Researcher: Let's start with the two sequences. The target is a Ricin B lectin domain-containing protein from Paramarasmius palmivorus, possibly one domain of it.
Target: MPLPTQYYKVSNGGLFLALASETPNTPLSLQQDDGSSQMKWHTENQAGGAYYYLFSFYDGSTRKLGATVTTALAPDADVVGGTASKQWVITHAPGAASDIYSIVINGYAVTNNNGLVQLEAFDSTASSVPANQQWSFTKWQ
The binder is an antibody Fv, numbered sequentially along each chain.
Starting heavy and light chains: VH: QVQLQQSGAELMKPGASVKISCKATGYSIGERVLAWVKQRPGHGLEWIGEIDPRNGDTNYNEKFKGKATFTADTSSNTAYMQLSSLTSEDSAVYYCARITKRNKIMYYWGQGTTLTVSS VL: DIQMTQTTSSLSASLGDRVTISCRASQDISRNLNWYQQKPDGTVKLLIYYALVLLSGVPSRFSGSGSGTDYSLTISNLEQEDIATYFCQQGKDDSLTFGGGTKLEIK

Predicted complex (target, then binder):
């Protein structure tokens, strides 16, 4: 089921994707839900396809910082907040609950790497997505 | 669950060599850079260097060139640091740590290996 | 090499206090600064990376700040388990360096 354009909380392992600063290249982090706009993400579908921008409202303002990668796409690359937009392929994770998606760019998935939000290789041929690459999208409310 | 398990404490005589091991579980050691750190009382933490087992590249702190040699064995999922020509100045706790390549973040640390060099 | 200075080597405070530990780099490190906690038993853990990002699972009473050459770690509402030595470390260049550490004791 395609992910609708909406405001979401995005979580893995009970922790929520957050951006702690408007400073460009600040790494995304995983935090306990505190209700702050640091965890508020506008997931913006592009042309009805599988491509999305992920915009953070880290301080509750109208200023948008997008989830991006400013280094070469590779394992261990940090996902950061920045002004240069990247389009992510966001698709339902096979065999997972209906709100669980993978977030992918050029064969690399956004991964909870033991509390760090980083890229790792994504196996698009696998019958299931690794748990640390499964992201729950819950409406912000 | 990622863990780095280091070999046990060592008691060595001056002039000897020692090899400290760091065994990884929960990931393949060939996937990530591993750093080595020295801690002597009164000297804080010193970075010895790092090994990238993906291509065999090493980067040594100049202070430890000729003292430390890093190797990795992907078949046993274990990294090694050899210290040569031991002196009392080598008495310390040594840590291995998994380090990120770009941001040099040491987010997994081994438990430490105490080395005592005495006559 | 980029030199990292923690001018306070030892600090005593009371439970519930707010403490700040300073770290200065010899040149601009552009927030490529990490904070570590070493417990008395030798266990070392990452607390904060990129100067201000809290690692998941670290209590929210820990926070980091700073830019350029000047950085700090703040612990609010000090607890007994915070007895430790705190180290900053720069990750700007390929020759990593640590600050000298700040030993925190609770009276």
């Amino acid at each position: 089921m395609p992910l609708p354009t909406q405001y979401y909380k995005v979580s893995n392992g009970g922790l929520f994707l957050a951006l702690a600063s408007e400073t460009p290249n600040t790494p995304l982090s995983l935090q306990q839900d505190d209700g702050s706009s640091q965890m508020k993400w506008h997931t913006e579908n592009q042309a009805g396809g599988a491509y999305y921008y992920l915009f953070s409202f880290y301080d509750g303002s109208t200023r948008k910082l997008g989830a991006t990668v400013t280094t070469a796409l590779a394992p261990d690359a940090d996902v950061v907040g920045g002004t240069a937009s990247k389009q992510w392929v966001i698709t339902h994770a096979p065999g997972a609950a209906s709100d669980i998606y993978s977030i992918v760019i050029n064969g690399y998935a956004v991964t909870n790497n033991n509390g760090l939000v980083q890229l790792e290789a994504f196996d698009s041929t696998a019958s299931s997505v690794p748990a640390n690459q499964q992201w729950s999208f819950t409406k912000w409310q | 669950q990622v863990q780095l398990q280091q070999s046990g404490a060592e008691l060595m005589k001056p002039g000897a060599s020692v090899k400290i091991s760091c065994k990884a579980t929960g990931y393949s050691i060939g996937e990530r850079v591993l750093a080595w750190v020295k801690q002597r009382p009164g000297h804080g933490l010193e970075w010895i260097g790092e090994i990238d087992p993906r291509n065999g590249d090493t980067n040594y702190n100049e202070k430890f060139k000729g003292k430390a040699t890093f190797t990795a064995d992907t078949s046993s999922n274990t990294a090694y640091m050899q210290l040569s020509s031991l002196t009392s100045e080598d008495s310390a706790v040594y840590y291995c740590a998994r380090i990120t390549k770009r941001n040099k973040i040491m987010y997994y640390w081994g438990q430490g290996t105490t080395l005592t060099v005495s006559s | 090499d980029i030199q990292m200075t923690q001018t306070t080597s030892s600090l005593s405070a009371s439970l519930g206090d707010r403490v700040t530990i300073s770290c200065r780099a010899s040149q601009d490190i552009s927030r490529n600064l990490n904070w570590y906690q070493q417990k008395p038993d030798g266990t070392v853990k990452l607390l904060i990376y990129y100067a201000l990002v809290l690692l998941s699972g670290v209590p929210s009473r820990f926070s980091g700040s700073g830019s350029g050459t000047d950085y700090s770690l703040t612990i609010s509402n000090l607890e007994q388990e915070d007895i430790a030595t705190y180290f900053c470390q720069q990750g700007k260049d390929d020759s990593l360096t640590f600050g000298g550490g700040t030993k925190l004791e609770i009276k």
Where do they meet?

Modeller: The modelled site is mostly loops, with some strand residues. On the target, D76, D78 and E120 supply negative charge, L116 and P27 offer greasy surface, and T23 to P27 form a loop edge. Heavy R32 forms a salt bridge with D76 and E120, heavy N103 hydrogen-bonds to D78, and heavy Y107 and Y108 lie against N114. The light chain covers the T23 to P27 edge with R31, Y49, Y50 and V53. All of this is computed: the structures are predictions, and a mutation is called better or worse by how its predicted interface scores, not by any measurement.

Researcher: Trial 1 is light V53N, in CDR-L2. V53 packs against target P27. Is it affinity-enhancing, affinity-reducing or neutral?

Modeller: Predicted affinity-reducing, so the start remains the running best. The model doesn't place N53 reliably, so no new contact can be described. A likely reason is that polar asparagine is a poor replacement for a greasy side chain beside proline.

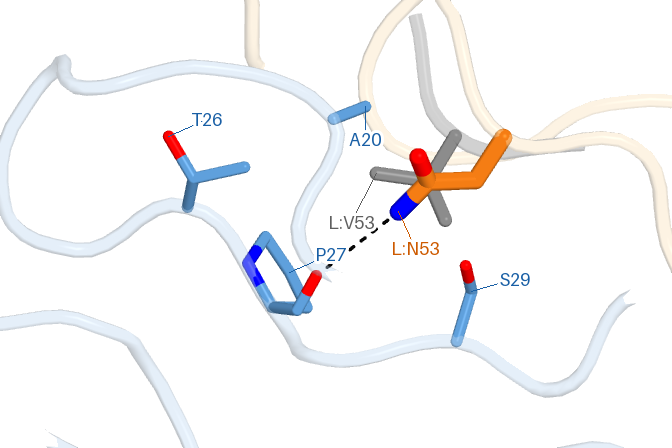
Light V53N near target A20, T26, P27 and S29, with the old side chain gray, the new one orange and the target blue. Here and below, any dashes link polar atoms that lie close in one sampled model; the text follows the consensus of the predictions, so the two can differ.

Researcher: Trial 2 is light Y50N, also in CDR-L2. Y50 packs on N25, T26 and P27 of the target. Where does the variant land relative to the running best?

Modeller: Far below it, by prediction, and the start is kept. N50 has no trustworthy position either. Asparagine is smaller and has no aromatic ring, so it probably can't cover those three residues as tyrosine does.

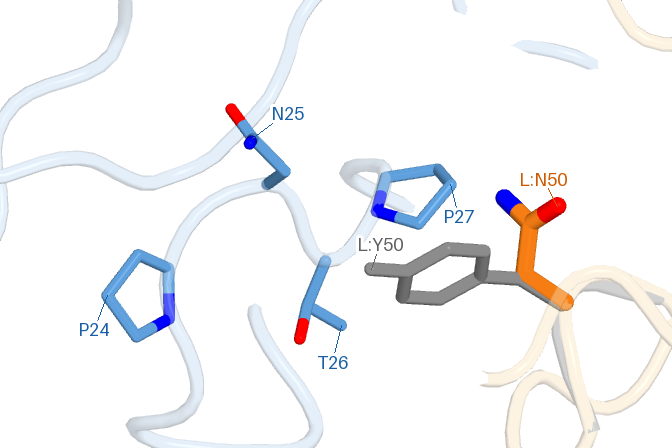
Light Y50N, laid onto the earlier design's pose, near target P24, N25, T26 and P27.

Researcher: Trial 3 joins heavy Y107E and light R31K. Y107, in CDR-H3, packs on N114 and L116; R31, in CDR-L1, packs on T23 and hydrogen-bonds to it. Better binder, worse or equivalent?

Modeller: Equivalent, as modelled, and the pair isn't carried forward. E107 still rests on L116 but loses N114, while K31 has only slight contact with T23. Perhaps neither lost contact counts for much, but with both changed at once, a gain could be hiding a loss.

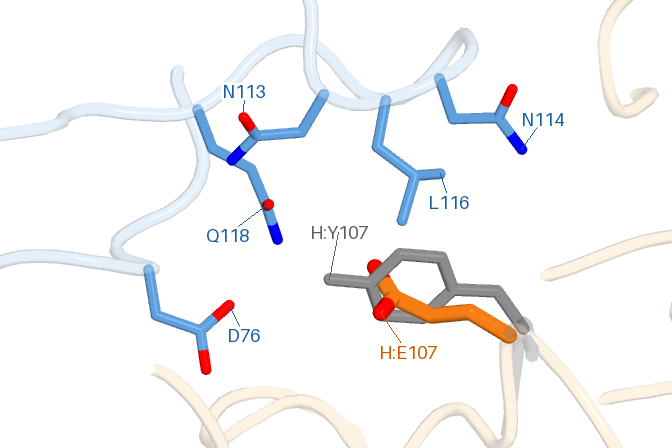
Heavy Y107E near target D76, N113, N114, L116 and Q118.

Researcher: Trial 4 is light S56Y, in CDR-L2. S56 makes only marginal contact with L15, L30 and G115. Is it an upgrade?

Modeller: No, the prediction is a sideways move, and S56 stays. Y56 does pack on L15, but light R31 stops packing on T23. The gain and the loss may roughly cancel.

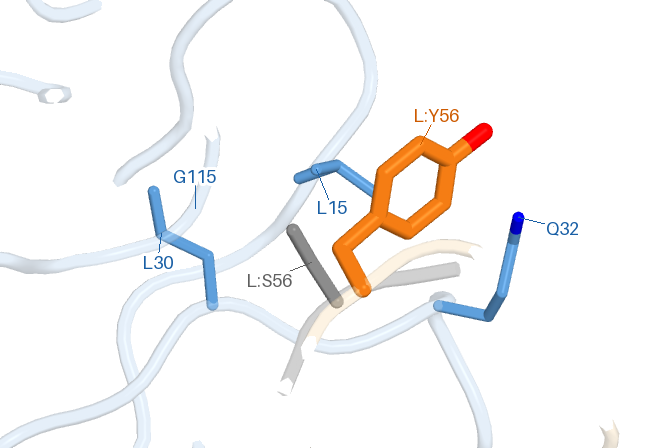
Light S56Y near target L15, L30, Q32 and G115.

Researcher: Trial 5 pairs heavy T100S + R102D, both in CDR-H3. T100 lightly touches D76, L116 and Q118, and R102 grazes T71. How would you categorise it?

Modeller: Affinity-neutral in the predictions, so the running best is unchanged. D102 hydrogen-bonds to T71 and packs on it, while S100 keeps only a faint contact with Q118. The firmer hold on T71 brings no predicted benefit, and the contacts don't show why.

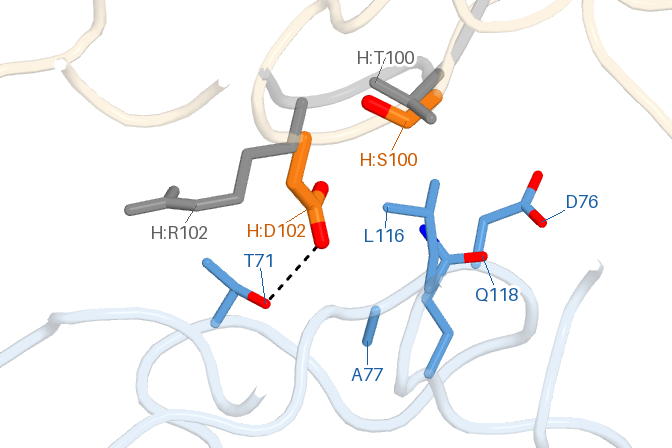
Heavy R102D and T100S near target T71, D76, A77, L116 and Q118.

Researcher: Trial 6 returns to light Y50, which packs on N25, T26 and P27, this time as Y50W. Above the running best, below it or on par?

Modeller: Below it, by prediction, so Y50 stays. W50 has no dependable placement. Tryptophan is aromatic too, so a ring alone doesn't seem to be enough; its larger size may fit poorly here.

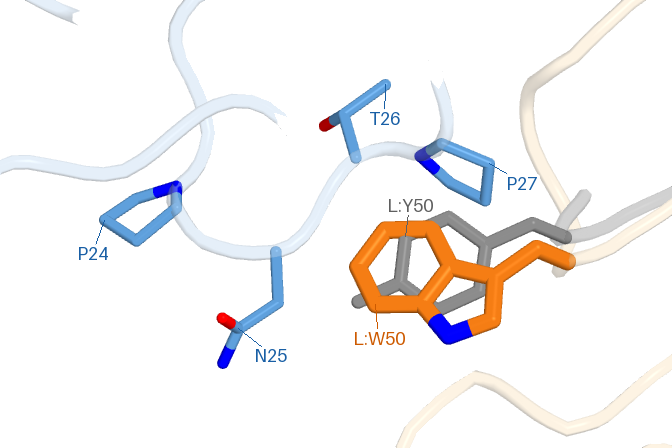
Light Y50W near target P24, N25, T26 and P27.

Researcher: Trial 7 is heavy I105R, in CDR-H3. I105 has no steady contact with the target. Better, worse or equivalent?

Modeller: A far better binder, by prediction, and R105 joins the running best. It forms a salt bridge with D78, replacing the hydrogen bond from heavy N103, and light L52 now packs on A20. The likely reason is charge: a positive side chain meets a negative one where isoleucine offered nothing.

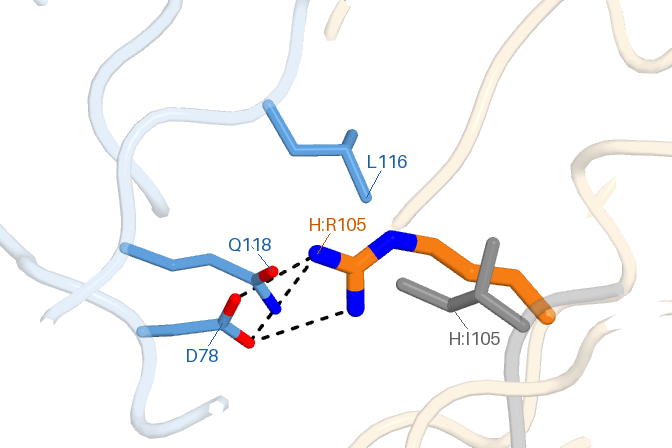
Heavy I105R near target D78, L116 and Q118.

Researcher: Trial 8 is heavy R32Y, in CDR-H1. In the running best, R32 forms a salt bridge with D76 and E120 and hydrogen-bonds to N113. Is the change an upgrade?

Modeller: No, it's a predicted downgrade, and R32 stays. Y32 only brushes D76, N113 and E120. Heavy R98 loses its hydrogen bond to N113, though the backbone of heavy K101 gains one to D76. Tyrosine has no positive charge to offer the two acids, which probably explains the drop.

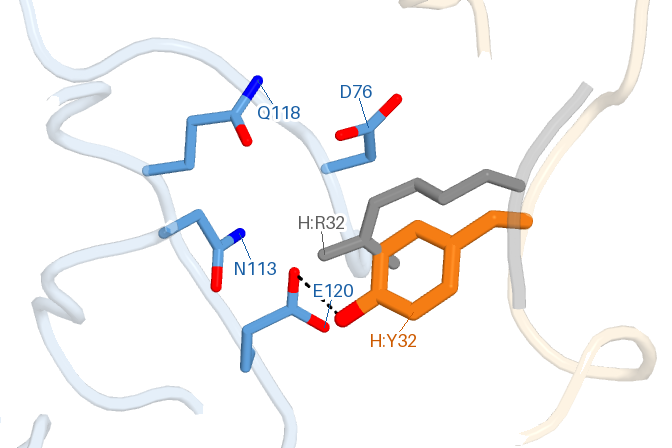
Heavy R32Y near target D76, N113, Q118 and E120.

Researcher: Trial 9 is light N32Y, in CDR-L1, where N32 has no steady target contact. Which category?

Modeller: Affinity-neutral, as computed, and N32 is kept. Y32 hydrogen-bonds to N25, but heavy R32 loses its salt bridge with D76 and light L52 its packing on A20. Those losses may offset the new bond.

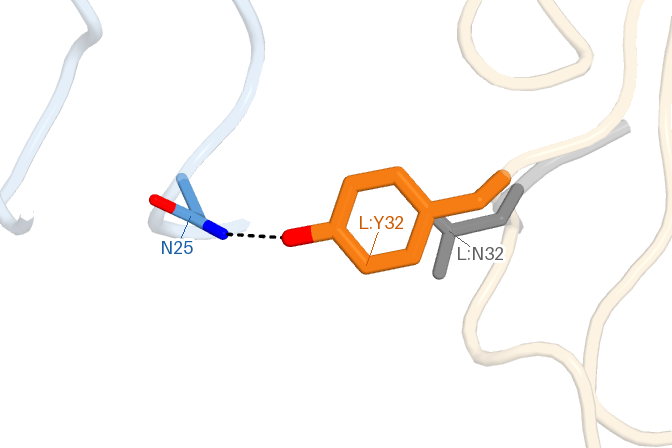
Light N32Y near target N25.

Researcher: Trial 10 combines heavy R105N and light L55T. R105 holds D78 through a salt bridge, while L55, in CDR-L2, just touches L116. Where does the pair land?

Modeller: Far below the running best in the predictions, so neither mutation is kept. Neither new side chain is placed with confidence. Asparagine can't form a salt bridge with D78, which may be part of the cause, but the trial can't separate it from L55T.

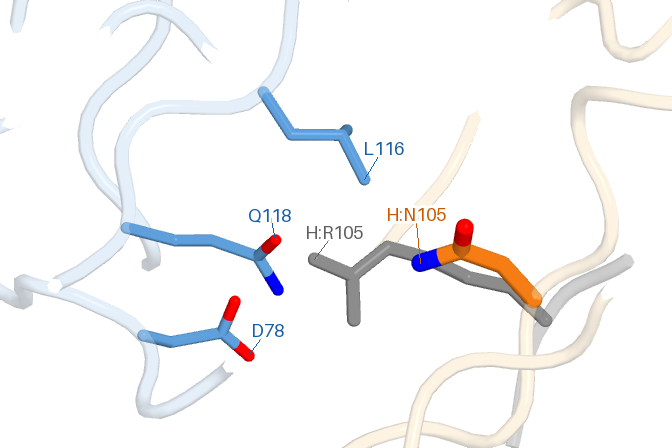
Heavy R105N, laid onto the earlier design's pose, near target D78, L116 and Q118.

Researcher: Trial 11 is heavy R105K, again at the residue paired with D78. Better, worse or equivalent?

Modeller: A worse binder, by prediction, so R105 stays. Yet K105 keeps the salt bridge with D78 and also packs on L116, and heavy Y108 gains a hydrogen bond to N114. Heavy R98 loses its bond to N113, and light L52 its packing on A20. Positive charge alone evidently isn't the whole story, and the contacts don't settle what is missing.

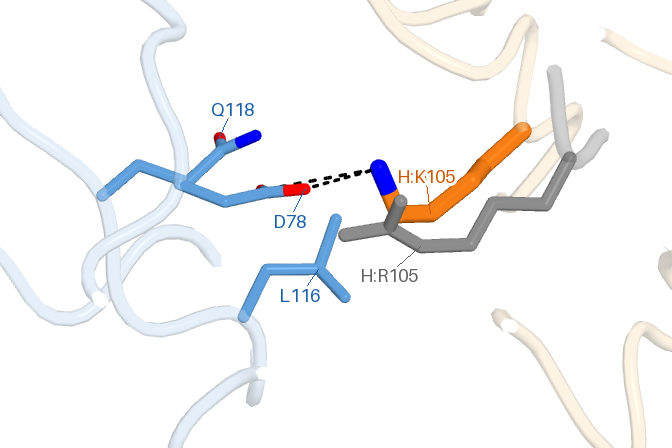
Heavy R105K near target D78, L116 and Q118.

Researcher: Trial 12 is heavy R32K + light S56T. R32 has its salt bridge with D76 and E120 and its hydrogen bond to N113; S56 now packs on L30. Is the pair an upgrade?

Modeller: Yes, a predicted upgrade, and both mutations enter the running best. K32 keeps both salt bridges but drops N113, which heavy R98 also releases. T56 packs on L15 and hydrogen-bonds to the backbone of L30 and G115, and heavy R105 now packs on L116. Threonine's extra methyl with a retained hydroxyl may help, but the credit can't be divided between the two.

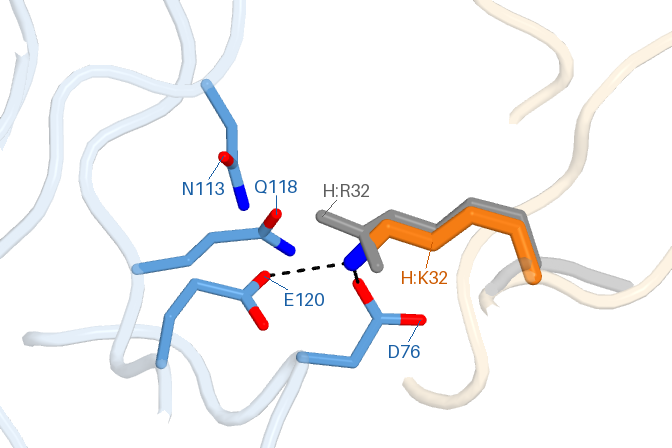
Heavy R32K near target D76, N113, Q118 and E120.

Researcher: Trial 13 is light V53R. V53 now has just slight contact with T26, P27 and S29. Above, below or on par?

Modeller: Far below, by prediction, so V53 stays. R53 has no reliable position. As with asparagine, a polar side chain replaces a greasy one, and arginine is also bulky and charged, which may make matters worse.

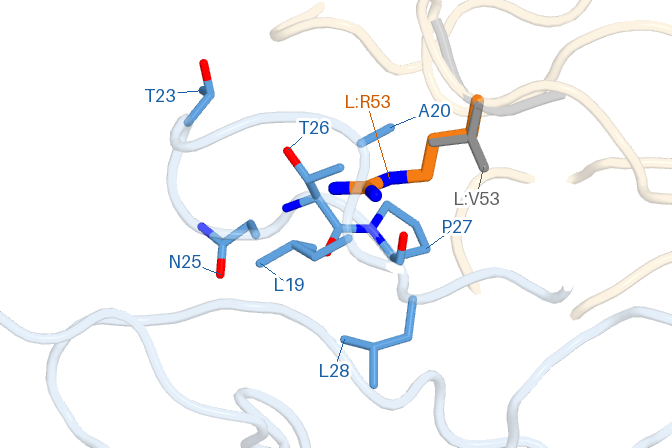
Light V53R, laid onto the earlier design's pose, near target L19, A20, T23, N25, T26, P27 and L28.

Researcher: Trial 14 is light L54R, in CDR-L2, where L54 scarcely meets S29. How would you categorise it?

Modeller: Affinity-neutral, as modelled, and L54 is retained. R54 hydrogen-bonds to Q31, but through its backbone. The new side chain makes no clear contact of its own, which fits the lack of change.

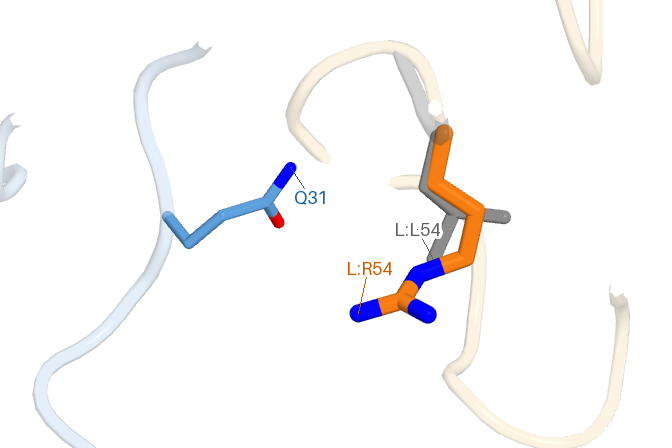
Light L54R near target Q31.

Researcher: Trial 15 is light L55Y. L55 has only a faint contact with L116. Better binder, worse or equivalent?

Modeller: Better, by prediction, and Y55 is carried forward. It packs on G115 and L116 and hydrogen-bonds to the backbone of N114. Tyrosine probably suits the spot because its ring can cover greasy surface while its hydroxyl makes a polar contact.

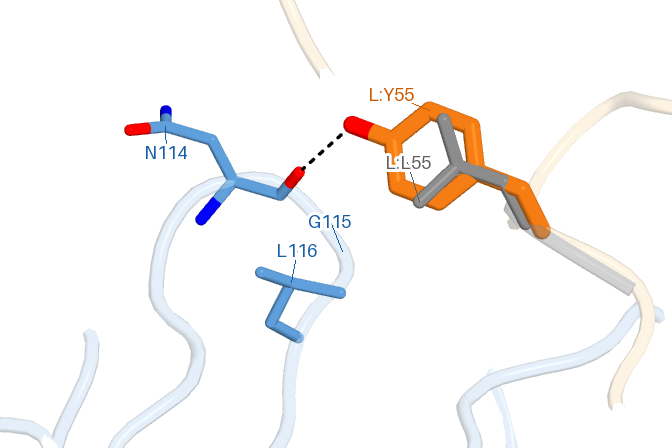
Light L55Y near target N114, G115 and L116.

Researcher: Trial 16 is heavy R105I, restoring the starting residue. R105 has its salt bridge with D78 and packs on L116. Is it an upgrade?

Modeller: No, a sideways move in the predictions, so R105 stays. I105 has no steady target contact, though heavy N103 regains its hydrogen bond to D78. That may compensate in part, but the contacts don't fully explain why arginine matters less here than it did in trial 7.

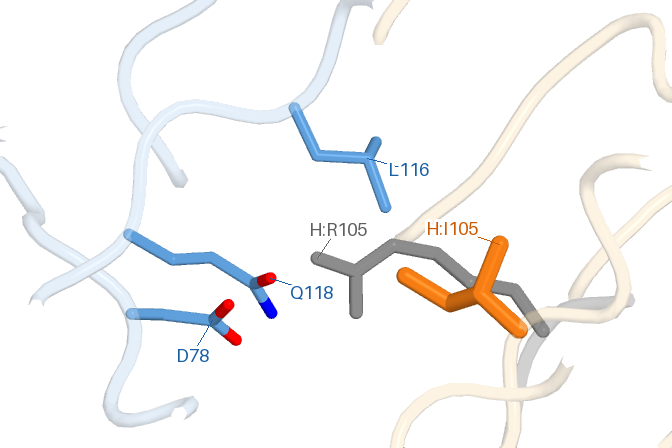
Heavy R105I near target D78, L116 and Q118.

Researcher: So which design comes out on top?

Modeller: The one from trial 15: the start plus heavy R32K + I105R and light L55Y + S56T. It is predicted to be far better than the start, though whether it really binds is unknown.
Final heavy and light chains: VH: QVQLQQSGAELMKPGASVKISCKATGYSIGEKVLAWVKQRPGHGLEWIGEIDPRNGDTNYNEKFKGKATFTADTSSNTAYMQLSSLTSEDSAVYYCARITKRNKRMYYWGQGTTLTVSS VL: DIQMTQTTSSLSASLGDRVTISCRASQDISRNLNWYQQKPDGTVKLLIYYALVLYTGVPSRFSGSGSGTDYSLTISNLEQEDIATYFCQQGKDDSLTFGGGTKLEIK

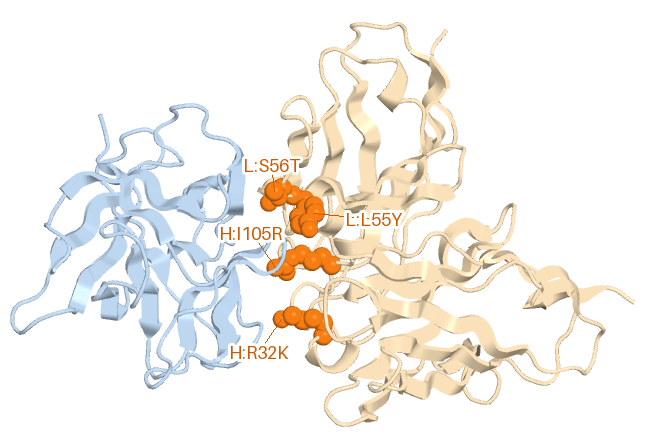
The whole final complex, target pale blue and binder pale orange, with the side chains that differ from the start as orange spheres.

Researcher: What does this target want from a binder?

Modeller: The predictions favor positive charge facing the acidic patch. At heavy 32, arginine and lysine both pair with D76 and E120, while tyrosine fares worse. At heavy 105, arginine facing D78 is a large predicted gain early on and beats lysine, but isoleucine matches it in the later design, so its value depends on the surroundings.

On the light chain, they favor keeping Y50 against N25, T26 and P27, since both asparagine and tryptophan do worse. Position 53 is best left as a small, greasy valine; avoid asparagine and especially arginine. Tyrosine at 55 is favored for reaching N114, G115 and L116. Threonine at 56 looks promising, but it was only tried alongside heavy R32K, and tyrosine there brings no gain.

Researcher: And what about new contacts in general?

Modeller: Don't count them as gains by themselves. Light N32Y and heavy T100S + R102D both add a hydrogen bond to the target, yet neither is predicted to improve binding.